The target was the peptide methionine sulfoxide reductase MsrB from Pseudomonadota.

Target sequence: MANKPSAEELKKNLSEMQFYVTQNHGTEPPFTGRLLHNKRDGVYHCLICDAPLFHSQTKYDSGCGWPSFYEPVSEESIRYIKDLSHGMQRIEIRCGNCDAHLGHVFPDGPQPTGERYCVNSASLRFTDGENGEEING

Starting minibinder, 74 residues: DNEKAIARIIKRIVAAHPFSAENAAKLLEEAYKEAKAKGLLPKYTYSRFRNIFYHILDFVHSAKKNPEFAYLLQ

Predicted structure:
């Protein structure tokens, strides 16, 4: 999608951590994310382009220090990229619409998928399904 | 709790050393041994610990490359 804000607009409207994580492939510190312990029913969107990424029903407490989901809203929601950093093969995940960095996916998740989408809170915006309240990660 | 203690061990060990693929593997073994010796791993497989280790390594690497985040390594 061609609606992504400019780098200048993003720096103006995002915290330094949000910008670094989404635009420069950063990783937020574990156990600090605003959305880590969020238990409200609703939808997690890409902070940058507002595309829906995860339903709250797929969020679970993995104990790893970052928001964790076992399934995205659709196959097209997530872009998967091989990541060989630090001499280990992992799969980076990005927003399928705007390519913002989200985190990584691992095969150590729960049923039904066996997958753990480990996502920086700083990459997400949550919309509460009952009252429409938004919380930026 | 155990998860936060594990994260602190990993952060400390990783932050004290320069980055390389070879060094990362040695630090993983060191962190795993310490966490195991402290009884922190009753519900963690090695594979799960390793995945958490590398995600924390990503964080430490980010903080070292970006001076405004260096305080997060303390």
């Amino acid at each position: 999608m061609a609606n992504k804000p400019s780098a200048e607009e993003l720096k103006k409207n995002l915290s330094e951590m949000q910008f670094y994580v989404t635009q420069n492939h950063g990783t937020e510190p574990p156990f600090t994310g605003r959305l880590l312990h969020n238990k409200r029913d609703g939808v997690y969107h890409c902070l940058i382009c507002d595309a829906p990424l995860f339903h709250s029903q797929t969020k679970y407490d993995s104990g790893c220090g970052w928001p964790s989901f076992y399934e995205p809203v659709s196959e097209e929601s997530i872009r998967y990229i091989k990541d060989l950093s630090h001499g280990m093969q992992r799969i980076e995940i990005r927003c399928g619409n705007c390519d913002a960095h989200l985190g990584h996916v691992f095969p150590d998740g729960p049923q039904p998928t066996g997958e753990r989408y480990c996502v920086n809170s700083a990459s997400l915006r949550f919309t509460d399904g009952e009252n429409g309240e938004e919380i930026n990660g | 709790d155990n998860e936060k203690a594990i994260a602190r061990i990993i952060k400390r060990i990783v932050a004290a050393h320069p980055f390389s693929a070879e060094n990362a593997a040695k630090l993983l073994e060191e962190a795993y041994k310490e966490a195991k010796a402290k009884g922190l791993l009753p519900k963690y497989t090695y594979s799960r610990f390793r995945n958490i280790f590398y995600h924390i390594l990503d964080f430490v690497h980010s903080a070292k490359k970006n001076p405004e985040f260096a305080y997060l390594l303390q």

All structures and binding effects here were computed, and none was measured.

The first mutant combined E3A, R50L and N51R, and it ranked far worse than the starting design, which remained the reference. In that design, binder E3 in helix 1 lay against target F31 and G63. In helix 3, binder R50 rested on target M88, while binder N51 touched target F106 and hydrogen-bonded to target D108. An arginine near an aspartate might look attractive, but it is much longer than asparagine and need not fit the same space. The mutant could not be placed reliably on the target, so the cause stayed open.

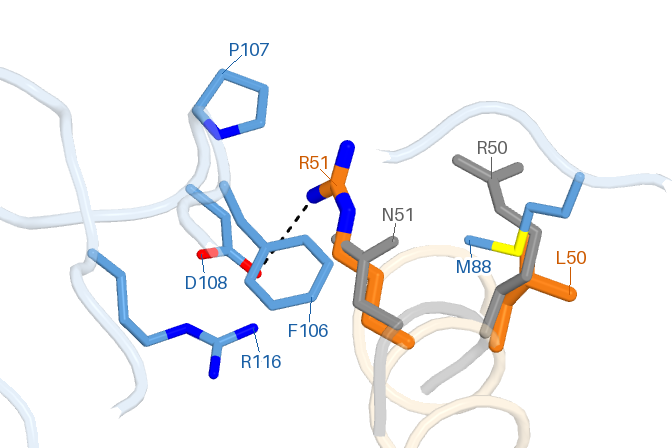
N51R and R50L near target M88, F106 and D108, with old side chains in gray, new ones in orange and target residues in blue. Only one of the repeated predictions is pictured each time, with dashes for its possible hydrogen bonds; only those that persist from model to model count as bonds in the text.

F59W, F69V and L72F together were predicted to bind worse. In the reference, binder F59 in helix 3 covered the target loop from T27 to P30. From helix 4, binder F69 met target E16, M17 and Y20, and binder L72 met target P29. Enlarging two of these side chains while shrinking the other may have spoiled their fit, though there was no dependable model of the mutant complex to check.

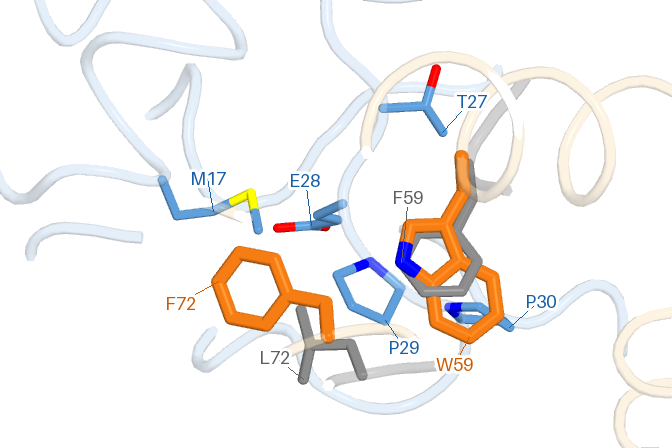
F59W and L72F beside target M17 and the T27 to P30 loop.

Predicted affinity fell sharply with A24Q, N51M and N66L. Binder A24 in helix 2 had only grazed target H86, and binder N66, in the loop before helix 4, had leaned on target Y20. Methionine at binder position 51 could not donate asparagine's hydrogen bond to target D108. Both mutants that replaced N51 suffered large predicted losses, which suggested that it mattered, but neither isolated it or gave a trustworthy pose.

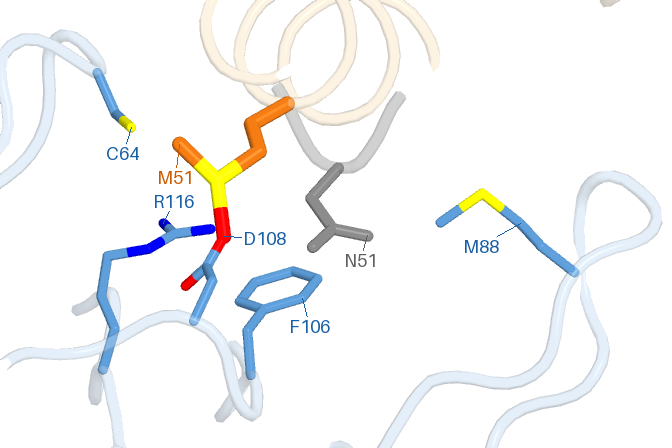
N51M among target C64, M88, F106, D108 and R116.

The helix 3 pair I56V and D58E gave a predicted loss. Binder I56 had sat against target W66, while binder D58 touched target T27, hydrogen-bonded to target H86 and formed a salt bridge with target R90. Glutamate kept the charge, but its extra methylene may have carried the carboxylate out of that arrangement. The mutant's placement was again too uncertain to tell.

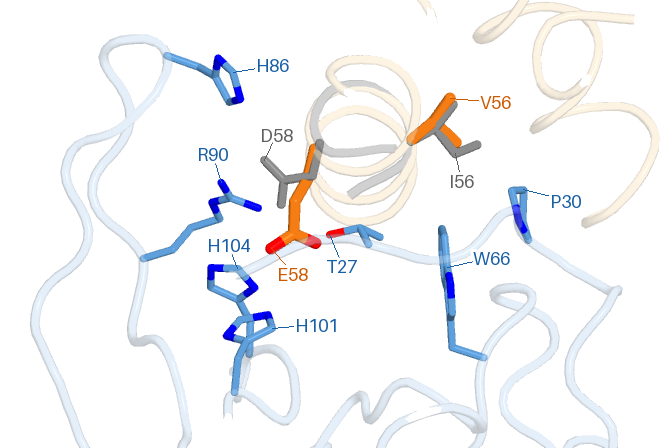
D58E and I56V laid onto the reference pose, near target T27, W66, H86 and R90.

H55M alone ranked far better and became the reference. Histidine, in the middle of binder helix 3, had contacted target W66 and C118. Methionine kept those contacts and also reached target H104 and F106. Its flexible, nonpolar chain probably filled this largely aromatic pocket better than a rigid, polar ring, which would make sense for an enzyme that acts on oxidized methionine. A backbone hydrogen bond from binder S62 to target Y20 disappeared, but any cost was outweighed.

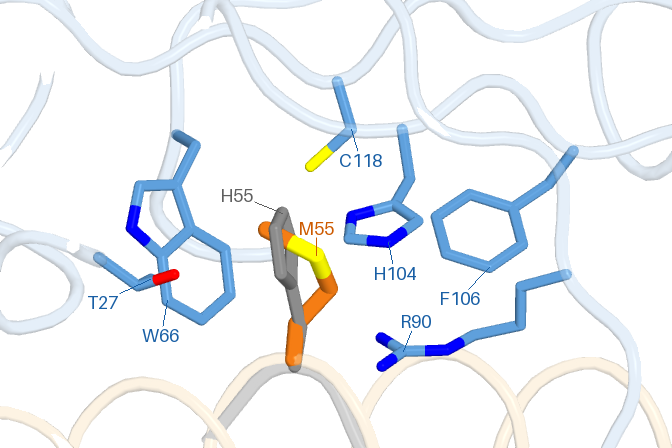
H55M surrounded by target W66, H104, F106 and C118.

On that background, the predicted effect of D58E with S62K was negative. Binder E58 still paired with target R90, but it left target T27, no longer hydrogen-bonded to target H86 and came near the like charge of target D83. Binder S62 had touched target Y20 and hydrogen-bonded to the backbone of target T27, whereas lysine engaged target H25 instead. Binder Y54 also came off target R90, and a new bond from binder H61 to target H86 did not compensate. The shorter side chains seemed better suited here, although their effects could not be separated.

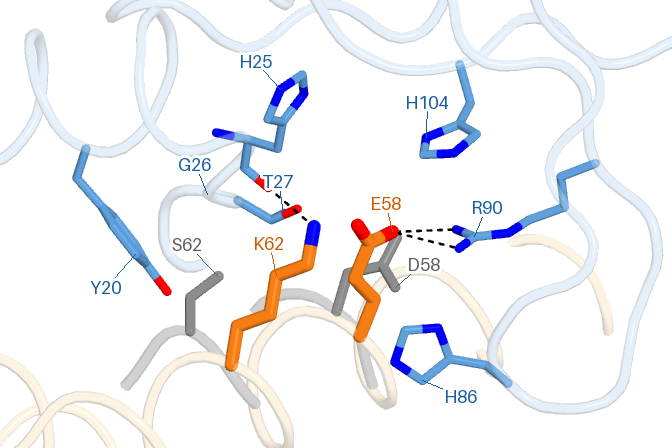
D58E and S62K with target Y20, H25, T27, H86 and R90.

I56V with H61E was predicted to bind better, and both were carried forward. In helix 3, binder H61 had simply rested against target H86. Glutamate hydrogen-bonded to it, while binder D58 gave up its own bond to that histidine. The smaller binder V56 only brushed target P30 and W66. A carboxylate is a good partner for a histidine NH, so H61E was the likelier source of the gain, but it was not tested alone.

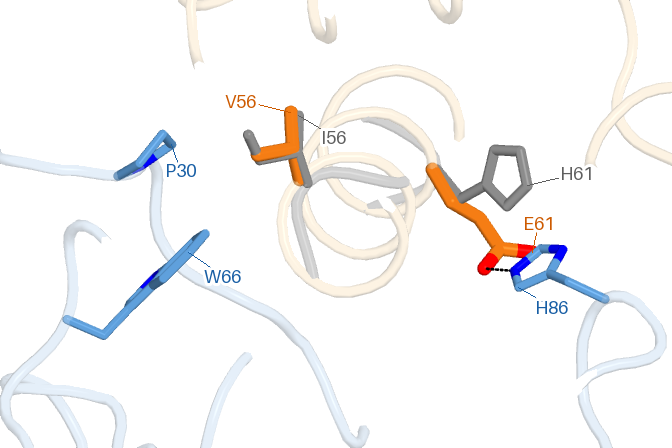
I56V and H61E near target P30, W66 and H86.

K4R left the ranking essentially unchanged and was not kept. Lysine and arginine at this helix 1 position both lay against target F31, so one long, positively charged side chain apparently served as well as the other.

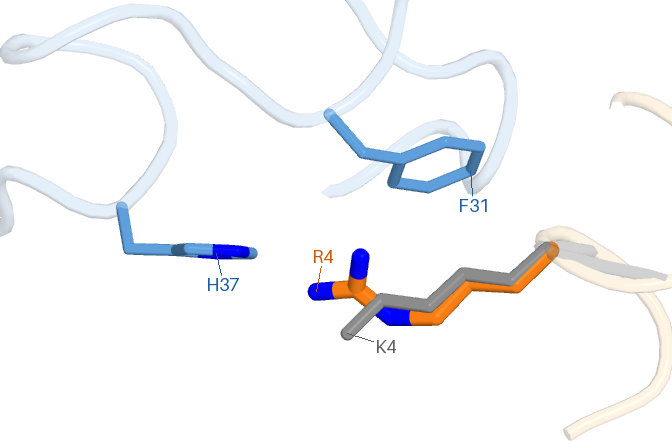
K4R beside target F31 and H37.

A large predicted loss followed from E61W, E68F and F69M. Tryptophan still touched target H86 but lacked the hydrogen bond of binder E61, and binder D58 resumed bonding to that histidine. In helix 4, phenylalanine removed the charge conflict between binder E68 and target E16, yet hardly reached that residue. Binder M69 kept target E16 and Y20 but lost target M17. Hydrogen bonds from binder S62 to the target T27 backbone and from binder N66 to target Y20 also vanished, so the damage appeared to be spread across this end of the interface.

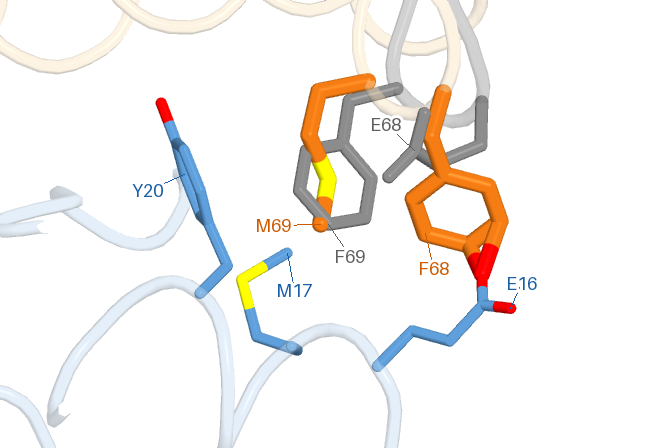
F69M and E68F facing target E16, M17 and Y20.

Predicted affinity rose with K4R, S47E and R48F, and this mutant became the reference. Binder R48 in helix 3 had made hydrogen bonds to target S62 and D108, but it also held a positive charge close to target R116. Phenylalanine instead settled against target S62, C64 and R116, plausibly trading repulsion for a favorable contact between a ring and an arginine. Binder E47 only skimmed target P107 and D108, where serine had made no lasting contact, and binder R4 stayed on target F31. Since K4R alone had been neutral, R48F was the most likely contributor.

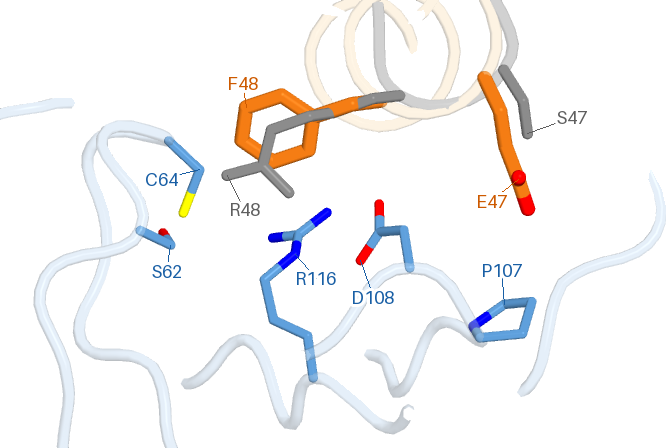
R48F and S47E near target S62, C64, P107, D108 and R116.

The mutant carrying E3Q, A21T, A24G and F48V ranked far worse. Binder Q3 kept the contacts of glutamate, and binder T21, like alanine, just grazed target H86 and G87. Binder G24 lost a faint contact with target H86, and glycine may also have loosened helix 2. Valine at binder position 48 touched target D108 in place of target S62, C64 and R116. Elsewhere, binder Y44 gained a hydrogen bond to the target G63 backbone, and binder E61 lost its bond to target H86. Removing the F48 ring was a plausible cause, though not an isolated one.

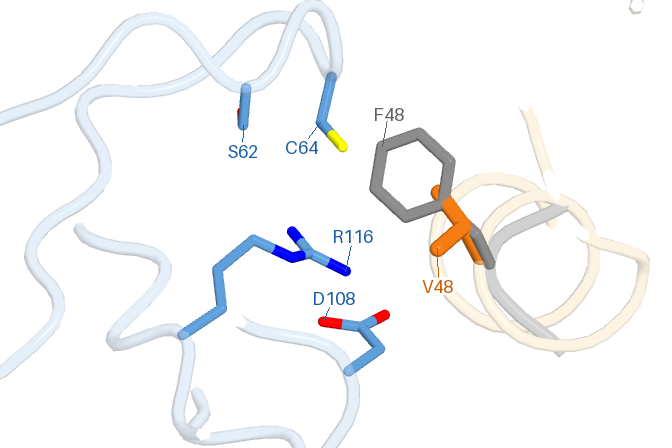
F48V with target S62, C64, D108 and R116.

E3Q by itself had no appreciable predicted effect, and the reference kept E3. Both side chains lay on target F31 and G63, so the charge seemed unimportant there. This also pointed to the other mutations as the source of the previous loss.

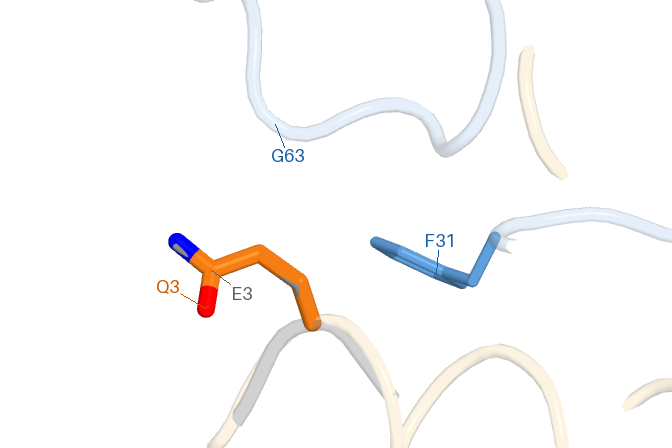
E3Q next to target F31 and G63.

The single mutant F59M was predicted to bind worse. Phenylalanine had spanned target T27, E28, P29 and P30, whereas methionine reached only T27 and P29. The hydrogen bonds from binder E61 to target H86 and from binder S62 to the target T27 backbone were lost too. Aromatic rings stack well on prolines, and a broad, flat face probably suited this loop better than a flexible chain.

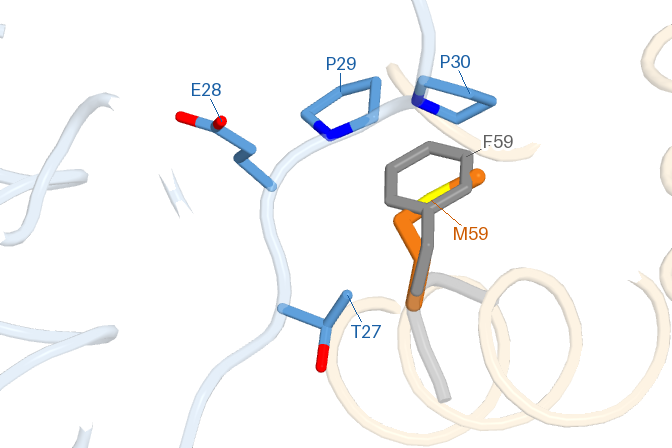
F59M against target T27, E28, P29 and P30.

I6V, F19I, I52V and E68K together produced a predicted gain, and all entered the reference. Binder E68 had sat near the like-charged target E16, and lysine now lay against it and formed a salt bridge. Turning repulsion into attraction was the clearest explanation, although the other mutations could have contributed. Binder position 6 stayed out of steady contact, binder I19 in a loop came just within reach of target H86, and binder V52 touched target C64 as isoleucine had.

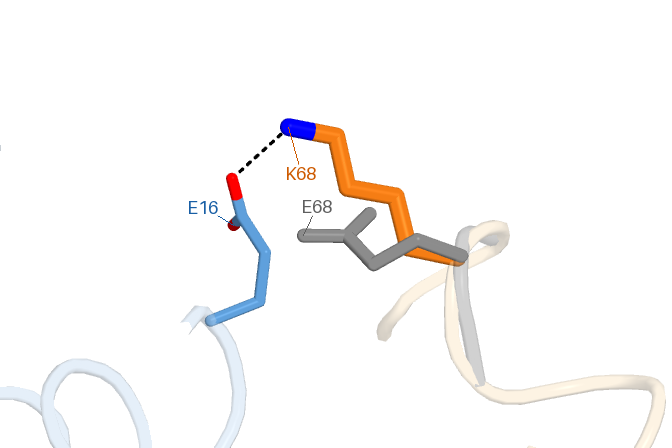
E68K opposite target E16.

M55E ranked about level with the reference, so methionine stayed. Glutamate kept contact with target W66, F106 and C118, lost target H104 and formed a salt bridge with target R116. Binder A7 also came away from target P30. The salt bridge may have offset the cost of putting a charge among aromatic residues, which would mean the pocket could be satisfied in more than one way.

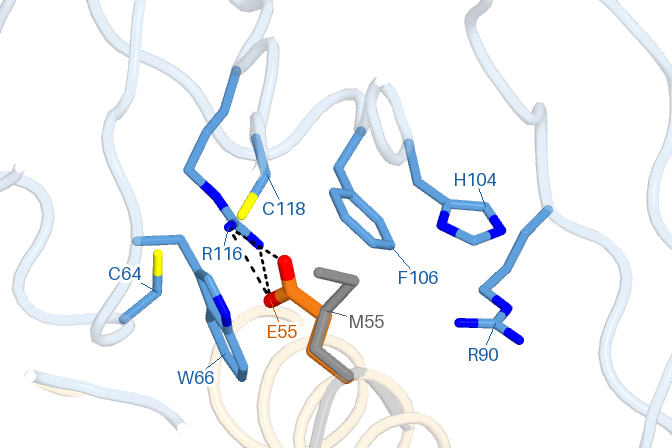
M55E among target W66, H104, F106, R116 and C118.

Predicted affinity held steady with E47V, which was not adopted. Binder E47 had been at the edge of contact with target P107 and D108, and valine made no lasting contact at all. That glutamate was dispensable supported the idea that R48F had driven the earlier gain.

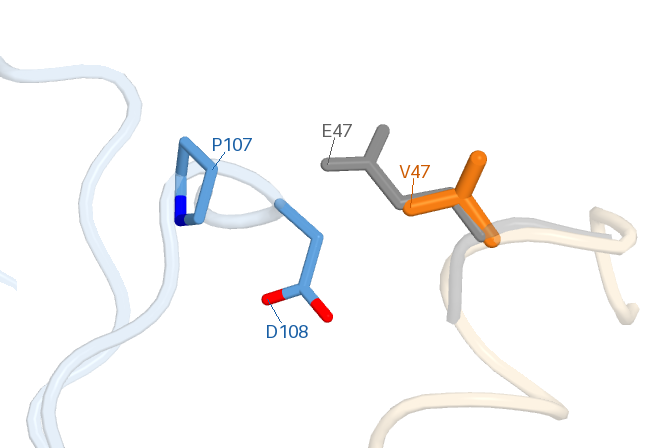
E47V near target P107 and D108.

For A24Y, F59Y and F69W, the predicted effect was negative. Binder Y24 made fuller contact with target H86 than alanine had and hydrogen-bonded to its backbone. Binder Y59 still covered target T27 to P30, and binder W69 still met target E16, M17 and Y20. However, binder A7, A21 and R50 lost their contacts with target P30, H86 and M88, respectively. The contacts at the mutated sites did not explain the loss, though the added bulk may have shifted the binder.

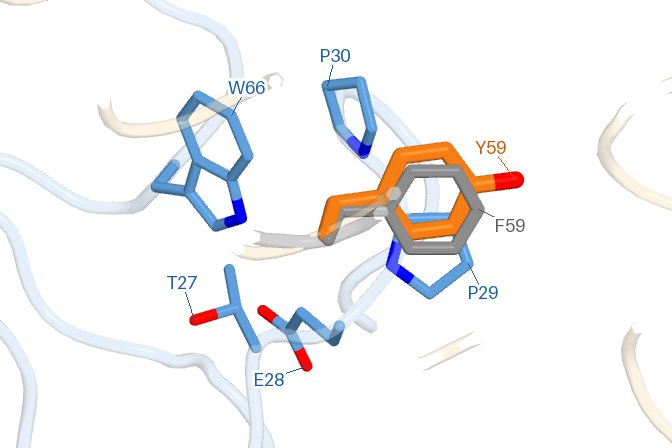
F59Y beside target T27 to P30 and W66.

The best design overall was the reference carrying K4R, I6V, F19I, S47E, R48F, I52V, H55M, I56V, H61E and E68K. It ranked far better than the starting design, and its interface was modelled with confidence.

Final sequence: DNERAVARIIKRIVAAHPISAENAAKLLEEAYKEAKAKGLLPKYTYEFFRNVFYMVLDFVESAKKNPKFAYLLQ

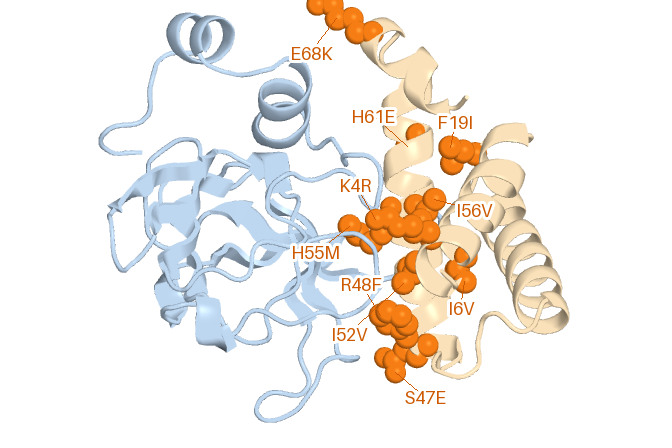
The whole final complex, with the target in pale blue, the binder in pale orange and side chains that differ from the start as orange spheres.

Taken together, the predictions favored a binder that carried most of its interface on helix 3, supported by helix 1 at target F31 and by helix 4 at target E16, M17 and Y20. The firmest evidence came from single mutations. Binder position 55 did much better with methionine than histidine in the pocket around target W66 and F106, and glutamate paired with target R116 was comparable to methionine. Binder position 59 preferred phenylalanine to methionine over the target's proline loop.

Combined mutations suggested an aromatic ring at binder position 48 against target R116, a hydrogen-bond acceptor at binder position 61 for target H86, and a positive charge at binder position 68 opposite target E16. They also favored keeping binder N51, D58 and S62 for their short polar contacts and binder F69 for its ring. Binder positions 3, 4 and 47 tolerated the single changes tried. What the predictions tended to disfavor was placing like charges near target E16, D83 or R116, removing the rings at binder positions 48, 59 and 69, and enlarging several side chains that already fitted.